Designing a nanobody against the molybdopterin synthase catalytic subunit

The target was the molybdopterin synthase catalytic subunit from Pseudomonadota.

Target sequence: MIRVQQGKFDVGAEMAEICEGDFAVGGIASFVGVVRDTGSGPDGFMTLEHYPGMTERKLADIEQQARARWDLANVLIVHRYGKLAVGEQIVLVITASAHRDAH

Starting nanobody: QVQLVESGGGLVQAGGSLRLSCAASGRTSSIDIVGWFRQAPGKERDIVAAIDTDSGSTYYADSVKGRFTISRDNAKNTVYLQMNSLKPEDTAVYYCNALSLLGLDDPDLQSWGQGTQVTVSS

The predicted pose of the binder on its target:
């Protein structure tokens, strides 16, 4: 699933939702990107551009490349745009493995 | 990091043509989308055209469709905006933007050029 949005996301809620009712999931990995301080201090911000349609298609291609390389049960990509303060979360990627060896 | 340098702006008569160049340097392999924006005096910066650096898929604002063409020379890491049938309303500073999605290879996510002035006289 791919979401491109201006609003914030909740990592814990999204991780709980992606695994709900899926008993085949044996592993979860996540990546969270955040706005860096590039010299403006903690009160700084960036305005991240959105290319409607293109951004979503490019993220879909990235997901398909990951699925071609790994056996993934679920994938969530959330990518924000617009005005973002230093320290805000920009990107969430969650991958869930479709199968793992039991031990 | 990615650095962008625009060139090709200038003064042109209505109906004329210009070609803008956006030359990228640095971590150019991380660039996913390149876009051209423009800002007229007293107005907000608006998208003009964009290109996906891998697929070559393009986007154009309605106001420039059929008149402007965005293209990329992969060997030169340069994106072009061919502007034909120019109108006085195309007068603006034109900016290049490079977007690196997800930030996996480059945490800065986007870069802007300094801009190049295009002036179309009637």
């Amino acid at each position: 699933m791919i979401r491109v949005q201006q609003g914030k996301f909740d990592v814990g809620a999204e991780m709980a939702e992606i695994c709900e009712g899926d008993f085949a999931v044996g592993g979860i990995a996540s990546f969270v990107g955040v706005v860096r301080d590039t010299g403006s201090g903690p009160d700084g911000f960036m305005t991240l551009e959105h290319y409607p349609g293109m951004t979503e298609r490019k993220l879909a291609d990235i997901e398909q490349q990951a699925r071609a390389r790994w056996d993934l049960a679920n994938v969530l990509i959330v990518h924000r745009y617009g005005k973002l303060a230093v320290g805000e979360q920009i990107v969430l990627v969650i991958t869930a493995s479709a199968h793992r060896d039991a031990h | 990091q990615v650095q962008l340098v625009e060139s090709g702006g200038g003064l042109v008569q209505a109906g004329g043509s210009l070609r803008l160049s956006c030359a990228a340097s640095g971590r150019t392999s991380s660039i996913d989308i390149v876009g051209w924006f423009r800002q007229a005096p007293g107005k907000e910066r608006d998208i003009v055209a964009a290109i996906d650096t891998d697929s070559g898929s393009t986007y154009y604002a309605d106001s420039v469709k059929g008149r402007f063409t965005i293209s990329r020379d992969n060997a030169k890491n340069t994106v072009y905006l061919q502007m034909n049938s120019l109108k006085p309303e195309d007068t603006a500073v034109y900016y290049c933007n490079a977007l690196s999605l997800l930030g996996l290879d480059d945490p800065d996510l986007q870069s802007w050029g300094q801009g190049t002035q295009v002036t179309v006289s009637s």

All structures and binding outcomes here were predicted by computer, not measured in a laboratory.

1. According to the prediction, A50T, I51L and L102I made the binder far worse at holding the target. In the starting binder, Ala50 in CDR2 lay against target Tyr51 and Met54, while the adjacent Ile51 only grazed that methionine. Leu102 in CDR3 met target Leu59 and Ile62 and made a backbone hydrogen bond to His79. The mutant could not be placed reliably on the target, so no new contacts explained the loss. The starting design remained the parent sequence.

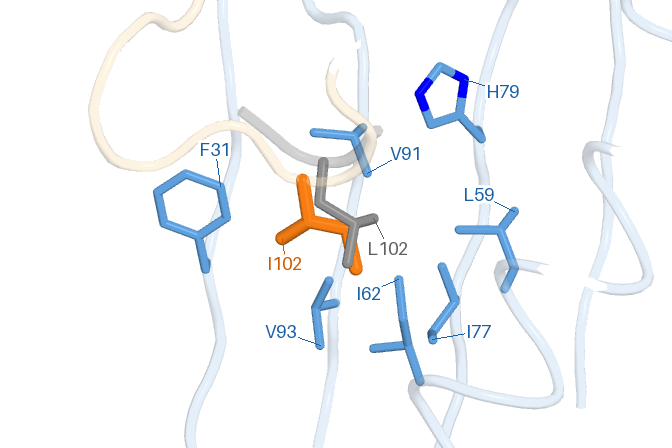
The L102I change near target Leu59, Ile62 and His79, with the old side chain in gray, the new one in orange and target residues in blue. Each close-up shows one of several predicted models, with close polar atoms joined by dashes; the text goes by what most predictions agree on, which may be fewer bonds.

2. With I33L, L102F and L109F in place, the binder was predicted to bind better. In CDR3, Phe102 kept the contacts with target Leu59 and Ile62 and added Phe31, Val91 and Val93, though the backbone bond to His79 disappeared. Binder Phe109 kept target Ile90 and exchanged Leu48 for Gly33 and Val91. Leu33 in CDR1 touched target Tyr51 and Met54, as isoleucine had. The two rings probably covered this hydrophobic surface more fully than leucines, although neither was tested alone. This mutant became the parent sequence.

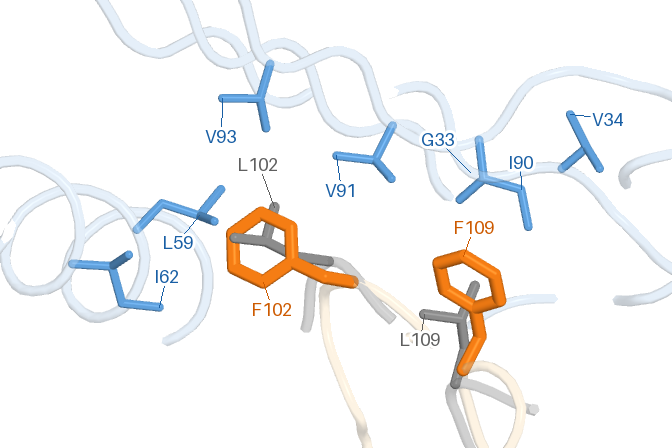
L102F and L109F among target Gly33, Leu59, Ile62, Ile90, Val91 and Val93.

3. V34D, A50I and F109L were worth a look, because they severely impaired predicted binding. Binder Leu109 retained target Ile90 but lost Gly33 and Val91. Binder Ile50 still touched target Tyr51 and Met54, yet the binder's Gly35 and Asn97 lost their backbone hydrogen bonds to that tyrosine. The extra bulk may have displaced the ring, or Asp34, which found no stable partner on the target, may have unsettled CDR1 with its charge. The changes were dropped.

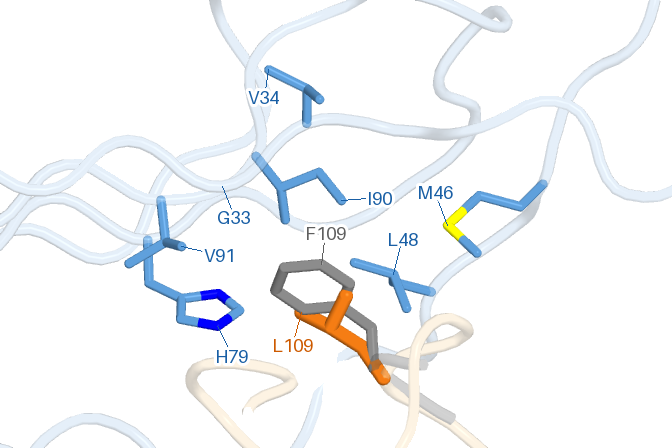
F109L beside target Gly33, Leu48, Ile90 and Val91.

4. The prediction for A50Y, S57K and N97D was a far weaker hold on the target. Binder Ala50 and Asn97 had both contacted target Tyr51, the asparagine reaching from CDR3 to form hydrogen bonds, while binder Ser57 had only brushed target Met54. No dependable complex emerged, so crowding or an unwelcome charge beside the tyrosine was only a possible explanation. The parent sequence stood.

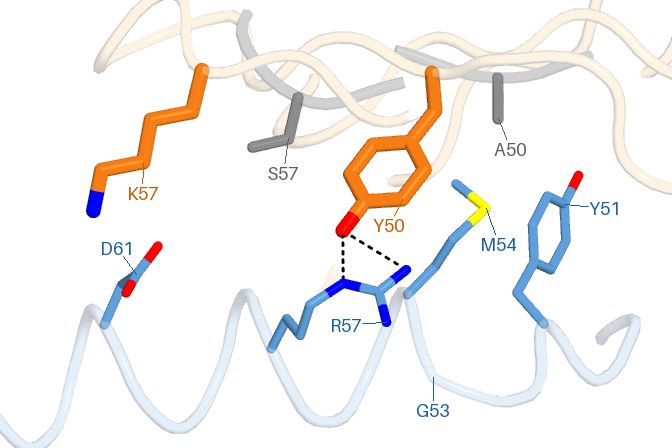
A50Y and S57K near target Tyr51, Met54 and Arg57.

5. Carrying L33F, D54Q and L104I, the binder was expected to bind better. Its Phe33 kept target Tyr51 and Met54 and extended along the helix to Thr55 and Lys58. Gln54 in CDR2 replaced a salt bridge to target Lys58 with a hydrogen bond, and binder Asp52 no longer sat near the like charge of target Asp61. Ile104 in CDR3 gave up the leucine's contact with target Phe31. Broader packing and less repulsion plausibly outweighed the losses, but their shares could not be separated. This mutant became the parent sequence.

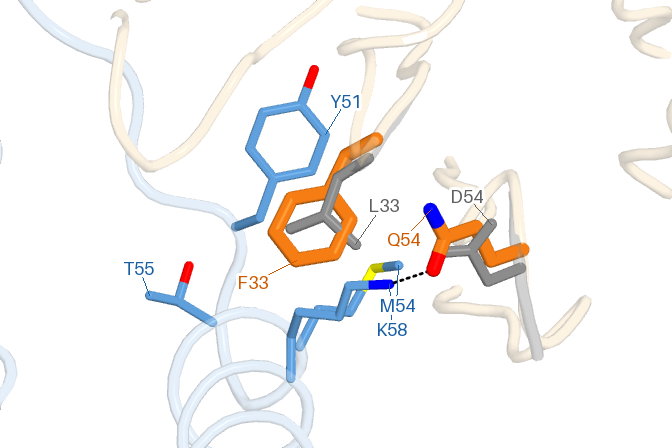
L33F and D54Q with target Tyr51, Met54, Thr55 and Lys58.

6. V34L, D52Y and L101V deserved attention, because they weakened modelled binding. Binder Tyr52 lay along target Met54, Arg57 and Lys58 and hydrogen-bonded to Asp61, but the aspartate's salt bridge to Lys58 was gone. Val101 in CDR3 kept its backbone bond to target His79 while shifting its packing from that histidine to Leu59, and binder Leu34 stayed peripheral. Losing the remaining salt bridge to the lysine may have cost more than the new contacts repaid. The parent sequence was kept.

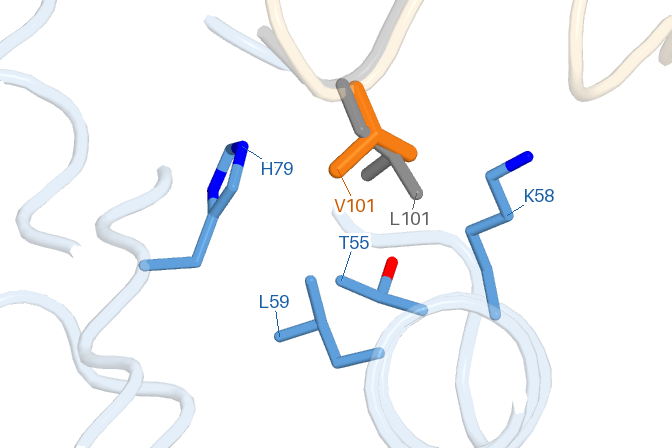
L101V beside target Thr55, Lys58, Leu59 and His79.

7. As computed, Y59G, N97P and L101V left the binder much less able to hold the target, and they were discarded. Tyr59 in CDR2 had rested on target Pro52 and Met54, which glycine has no side chain to reach. Proline at binder position 97 lacked both the backbone NH and the side-chain amide, probably disrupting the bonds to target Tyr51. The mutant's placement was too uncertain to confirm this or to judge the valine.

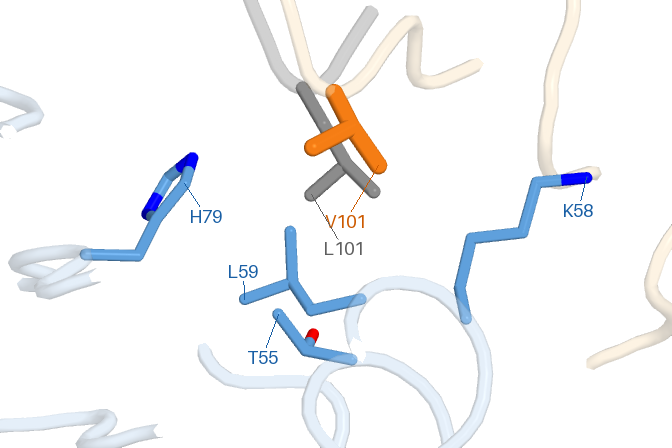
L101V with target Lys58, Leu59 and His79 nearby.

8. With F33L, N97A and L101F in place, predicted binding was far worse. Binder Leu33 lost target Thr55, and binder Ala97 kept only the backbone bond to target Tyr51, which also lost its bond to binder Gly35. Binder Phe101 gained target Thr55 and Leu59, but its neighbour Phe102 came away from target Leu59 and Ile62, suggesting that the adjacent rings competed for room. The parent sequence was unchanged.

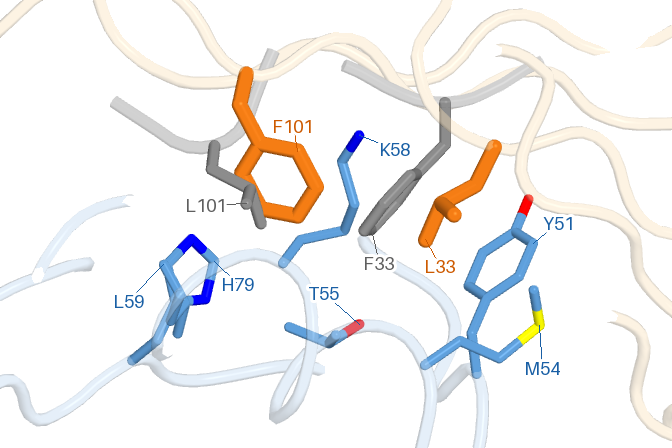
L101F and F33L among target Tyr51, Thr55, Lys58, Leu59 and His79.

9. F33I, Q54D and F102D were notable for sharply reducing predicted binding. Binder Asp102 kept none of the phenylalanine's hydrophobic contacts, probably because burying a carboxylate among nonpolar side chains is costly. Binder Ile33 fell short of target Thr55, and binder Leu101 lost its backbone bond to target His79. Binder Asp54 restored a salt bridge to target Lys58, but this did not rescue the mutant, which was set aside.

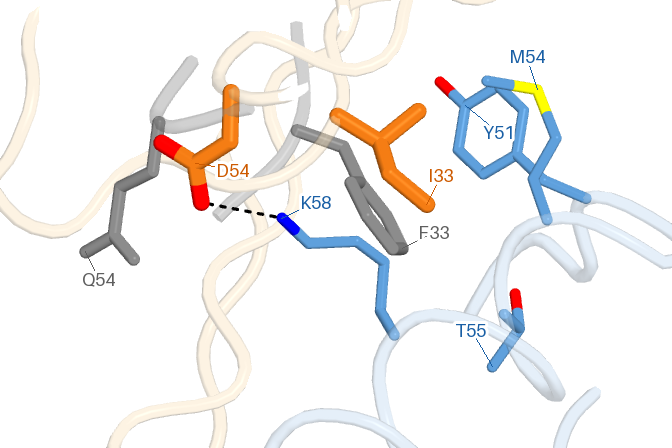
F33I and Q54D near target Tyr51, Met54, Thr55 and Lys58.

10. According to the prediction, F33A, D52Q and D108S greatly loosened the binder's hold. Binder Ala33 reached only target Tyr51, and binder Gln52 traded the salt bridge with target Lys58 for packing on Met54 and a bond to its backbone. Ser108 in CDR3 bonded to target His79, whereas the aspartate had paired with Arg36. The new hydrogen bonds apparently could not replace the charge pairs and the ring's coverage of the helix. The parent sequence stayed.

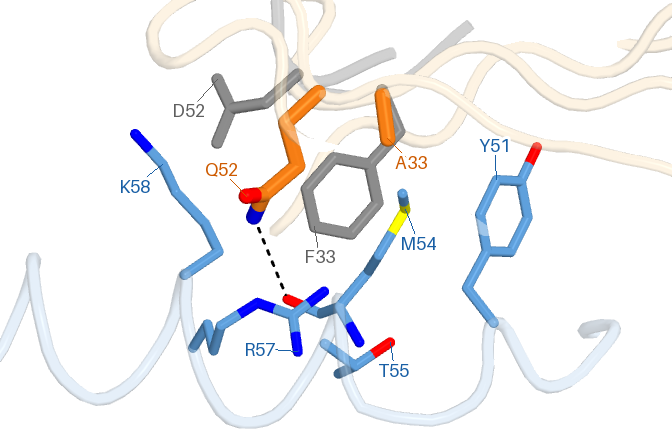
F33A and D52Q beside target Tyr51, Met54 and Lys58.

11. With V34T, L101T and I104V, the binder was expected to bind far more weakly. Its Thr101 kept the backbone bond to target His79 but lost the leucine's packing against Lys58 and His79. Binder positions 34 and 104 made little or no target contact before or after. A short, polar side chain at 101 probably left a gap, though an effect of Thr34 on the nanobody's own fold could not be excluded. None of the changes was retained.

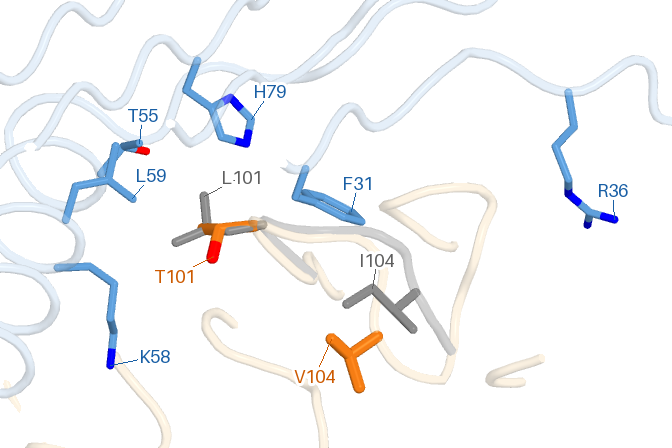
L101T and I104V with target Phe31, Arg36, Lys58 and His79.

12. F33I, F102D and F109Y merited a look, because they greatly impaired computed binding. Binder Asp102 only skimmed target Ile62, and binder Ile33 again missed target Thr55. Binder Tyr109 left target Gly33, Ile90 and Val91 for Leu48 and His79, hydrogen-bonding to the histidine, while binder Leu101 lost hold of that same residue. Vacating so much hydrophobic surface was the likely cost. The parent sequence was kept.

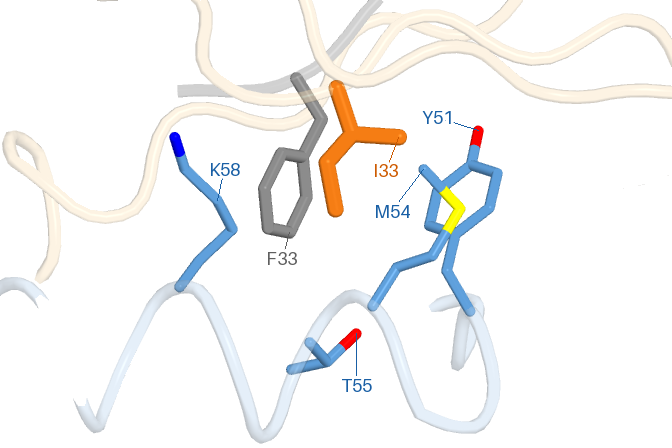
F33I alongside target Tyr51, Met54, Thr55 and Lys58.

13. In the prediction, I51L, S57N and L101Y made the binder far worse at gripping the target. The two changed CDR2 residues stayed at the margin of the interface. Binder Tyr101 gained a hydrogen bond to target Thr55 but lost the packing on Lys58 and the backbone bond to His79. Binder Gln54 also lost its bond to target Lys58, and binder Phe102 slipped off target Phe31, hinting that the larger side chain disturbed the surrounding fit. The mutant was dropped.

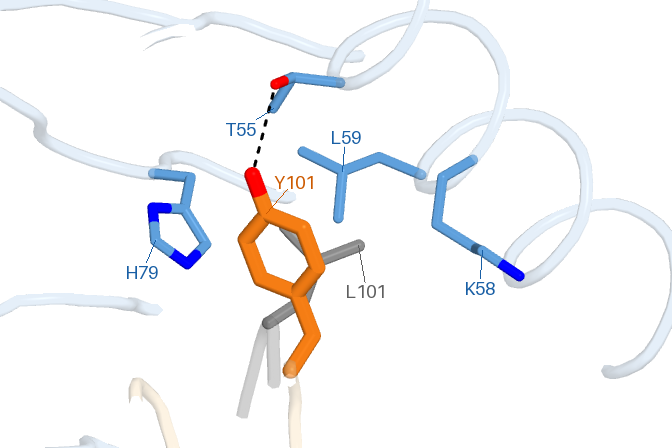
L101Y near target Thr55, Lys58, Leu59 and His79.

14. Once D32P, F33Y and L99F were introduced, predicted binding fell steeply. Binder Asp32 had touched target Lys58, and binder Phe33 and Leu99 had both leaned on target Tyr51, the leucine also meeting Leu48. Proline might have reshaped CDR1, or the added hydroxyl and ring might have crowded the target's tyrosine, but there was no trustworthy arrangement to inspect. The parent sequence stood.

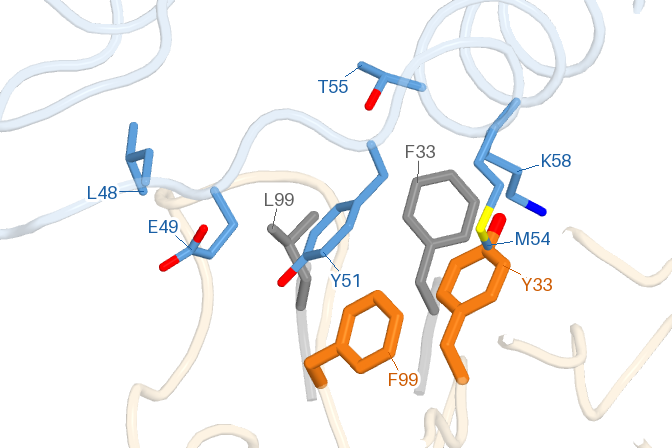
F33Y and L99F among target Leu48, Tyr51, Met54 and Lys58.

15. D32A, I51R and N97R were of interest because they drastically weakened modelled binding. Binder Asp32 had rested against target Lys58, and binder Ile51 had hardly met the target. Arginine at binder position 97 was probably too long to reproduce the asparagine's bonds to target Tyr51. With the mutant's position unresolved, the cause remained open, and the changes were discarded.

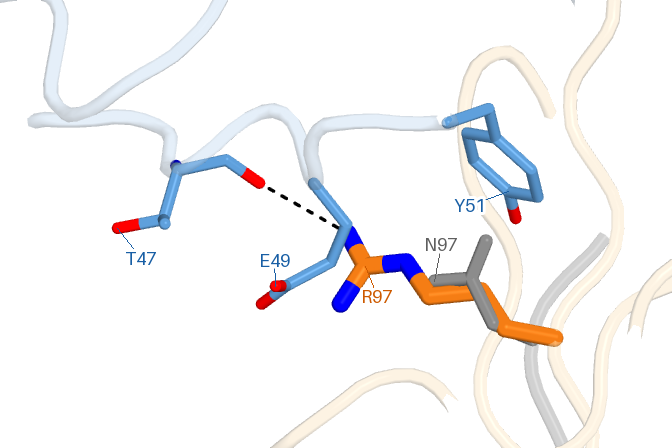
N97R beside target Thr47, Glu49 and Tyr51.

16. By the prediction, F33W, Q54L and D108Y gave the binder a far poorer hold. Leucine could not supply the glutamine's hydrogen bond to target Lys58, nor tyrosine the aspartate's salt bridge to target Arg36. Tryptophan may also have overfilled the space beside the target helix. These were chemical inferences, since no reliable complex was obtained. The parent sequence remained.

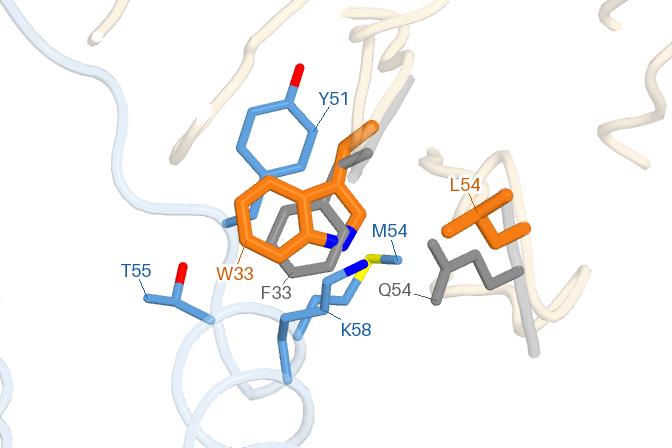
F33W and Q54L with target Tyr51, Met54, Thr55 and Lys58.

17. With A50W, F109S and Q110V in place, the binder was predicted to bind much worse. Its Gln110 had hydrogen-bonded to the backbone of target Thr47 and Glu49, which a valine side chain cannot do. Serine offered little to replace the ring on target Ile90 and Val91, and tryptophan probably crowded target Tyr51. The mutant had no convincing placement to distinguish these explanations and was not carried forward.

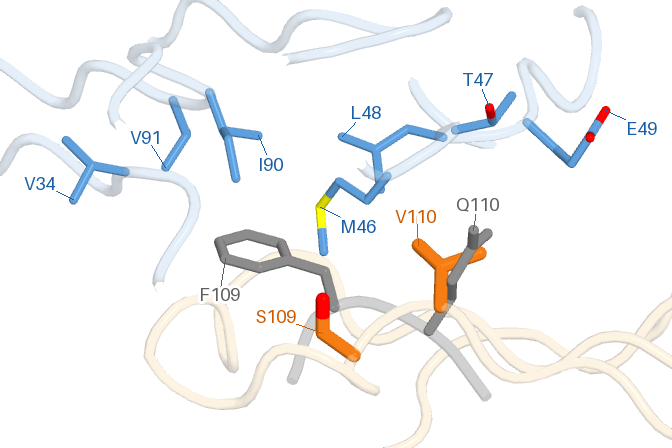
Q110V and F109S near target Thr47, Glu49, Ile90 and Val91.

18. Q54W, I104W and D108E were worth examining, because they severely impaired predicted binding. Binder Trp104 settled on target Phe31, Ile90 and Val91, where isoleucine had made no lasting contact, but binder Phe102 lost target Phe31, Val91 and Val93. The two rings seemed to compete for one patch. Binder Trp54 lost the hydrogen bond to target Lys58, and binder Glu108, despite keeping the charge, lost the salt bridge to target Arg36. The parent sequence was kept.

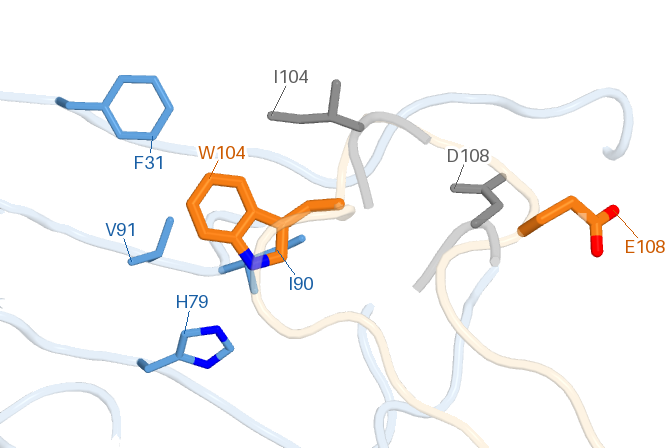
I104W and D108E near target Phe31, His79, Ile90 and Val91, with the old binder laid onto the new pose.

The best design overall was mutant 5, which differed from the start by I33F, D54Q, L102F, L104I and L109F. It was predicted to bind far better than the starting nanobody, with moderate confidence in the modelled interface.

Final sequence: QVQLVESGGGLVQAGGSLRLSCAASGRTSSIDFVGWFRQAPGKERDIVAAIDTQSGSTYYADSVKGRFTISRDNAKNTVYLQMNSLKPEDTAVYYCNALSLFGIDDPDFQSWGQGTQVTVSS

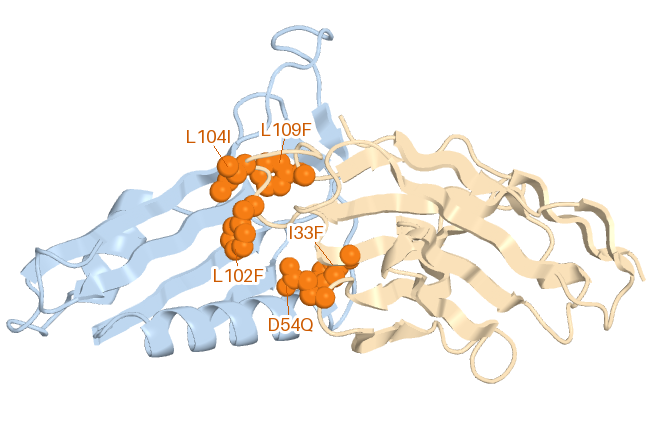
The whole final complex, with the target in pale blue, the binder in pale orange and the side chains that differ from the start as orange spheres.

The predictions favored phenylalanine at three binder positions: 33 against target Tyr51 and the helix from Met54 to Lys58, 102 on target Phe31, Leu59, Ile62, Val91 and Val93, and 109 on target Gly33, Ile90 and Val91. They also favored a snug site for target Tyr51, lined by the binder's small Ala50 and its Phe37, Ile47 and Leu99, with hydrogen bonds from Gly35 and Asn97. Binder position 101 fared best as leucine, a medium-sized nonpolar residue between target Lys58 and His79. Among polar contacts, the preferred design paired binder Asp52 and Gln54 with target Lys58, binder Asp108 with target Arg36, and binder Gln110 with the target backbone.

On the binder, the predictions disfavored added bulk at 50, any tested replacement at 97, a negative charge at 102, shorter or aromatic residues at 101, and loss of the salt bridges at 52 and 108. New rings that gained contacts while Phe102 lost its own also fared poorly. Because every mutant combined several changes, these preferences were inferred from combinations and were not established for any residue alone.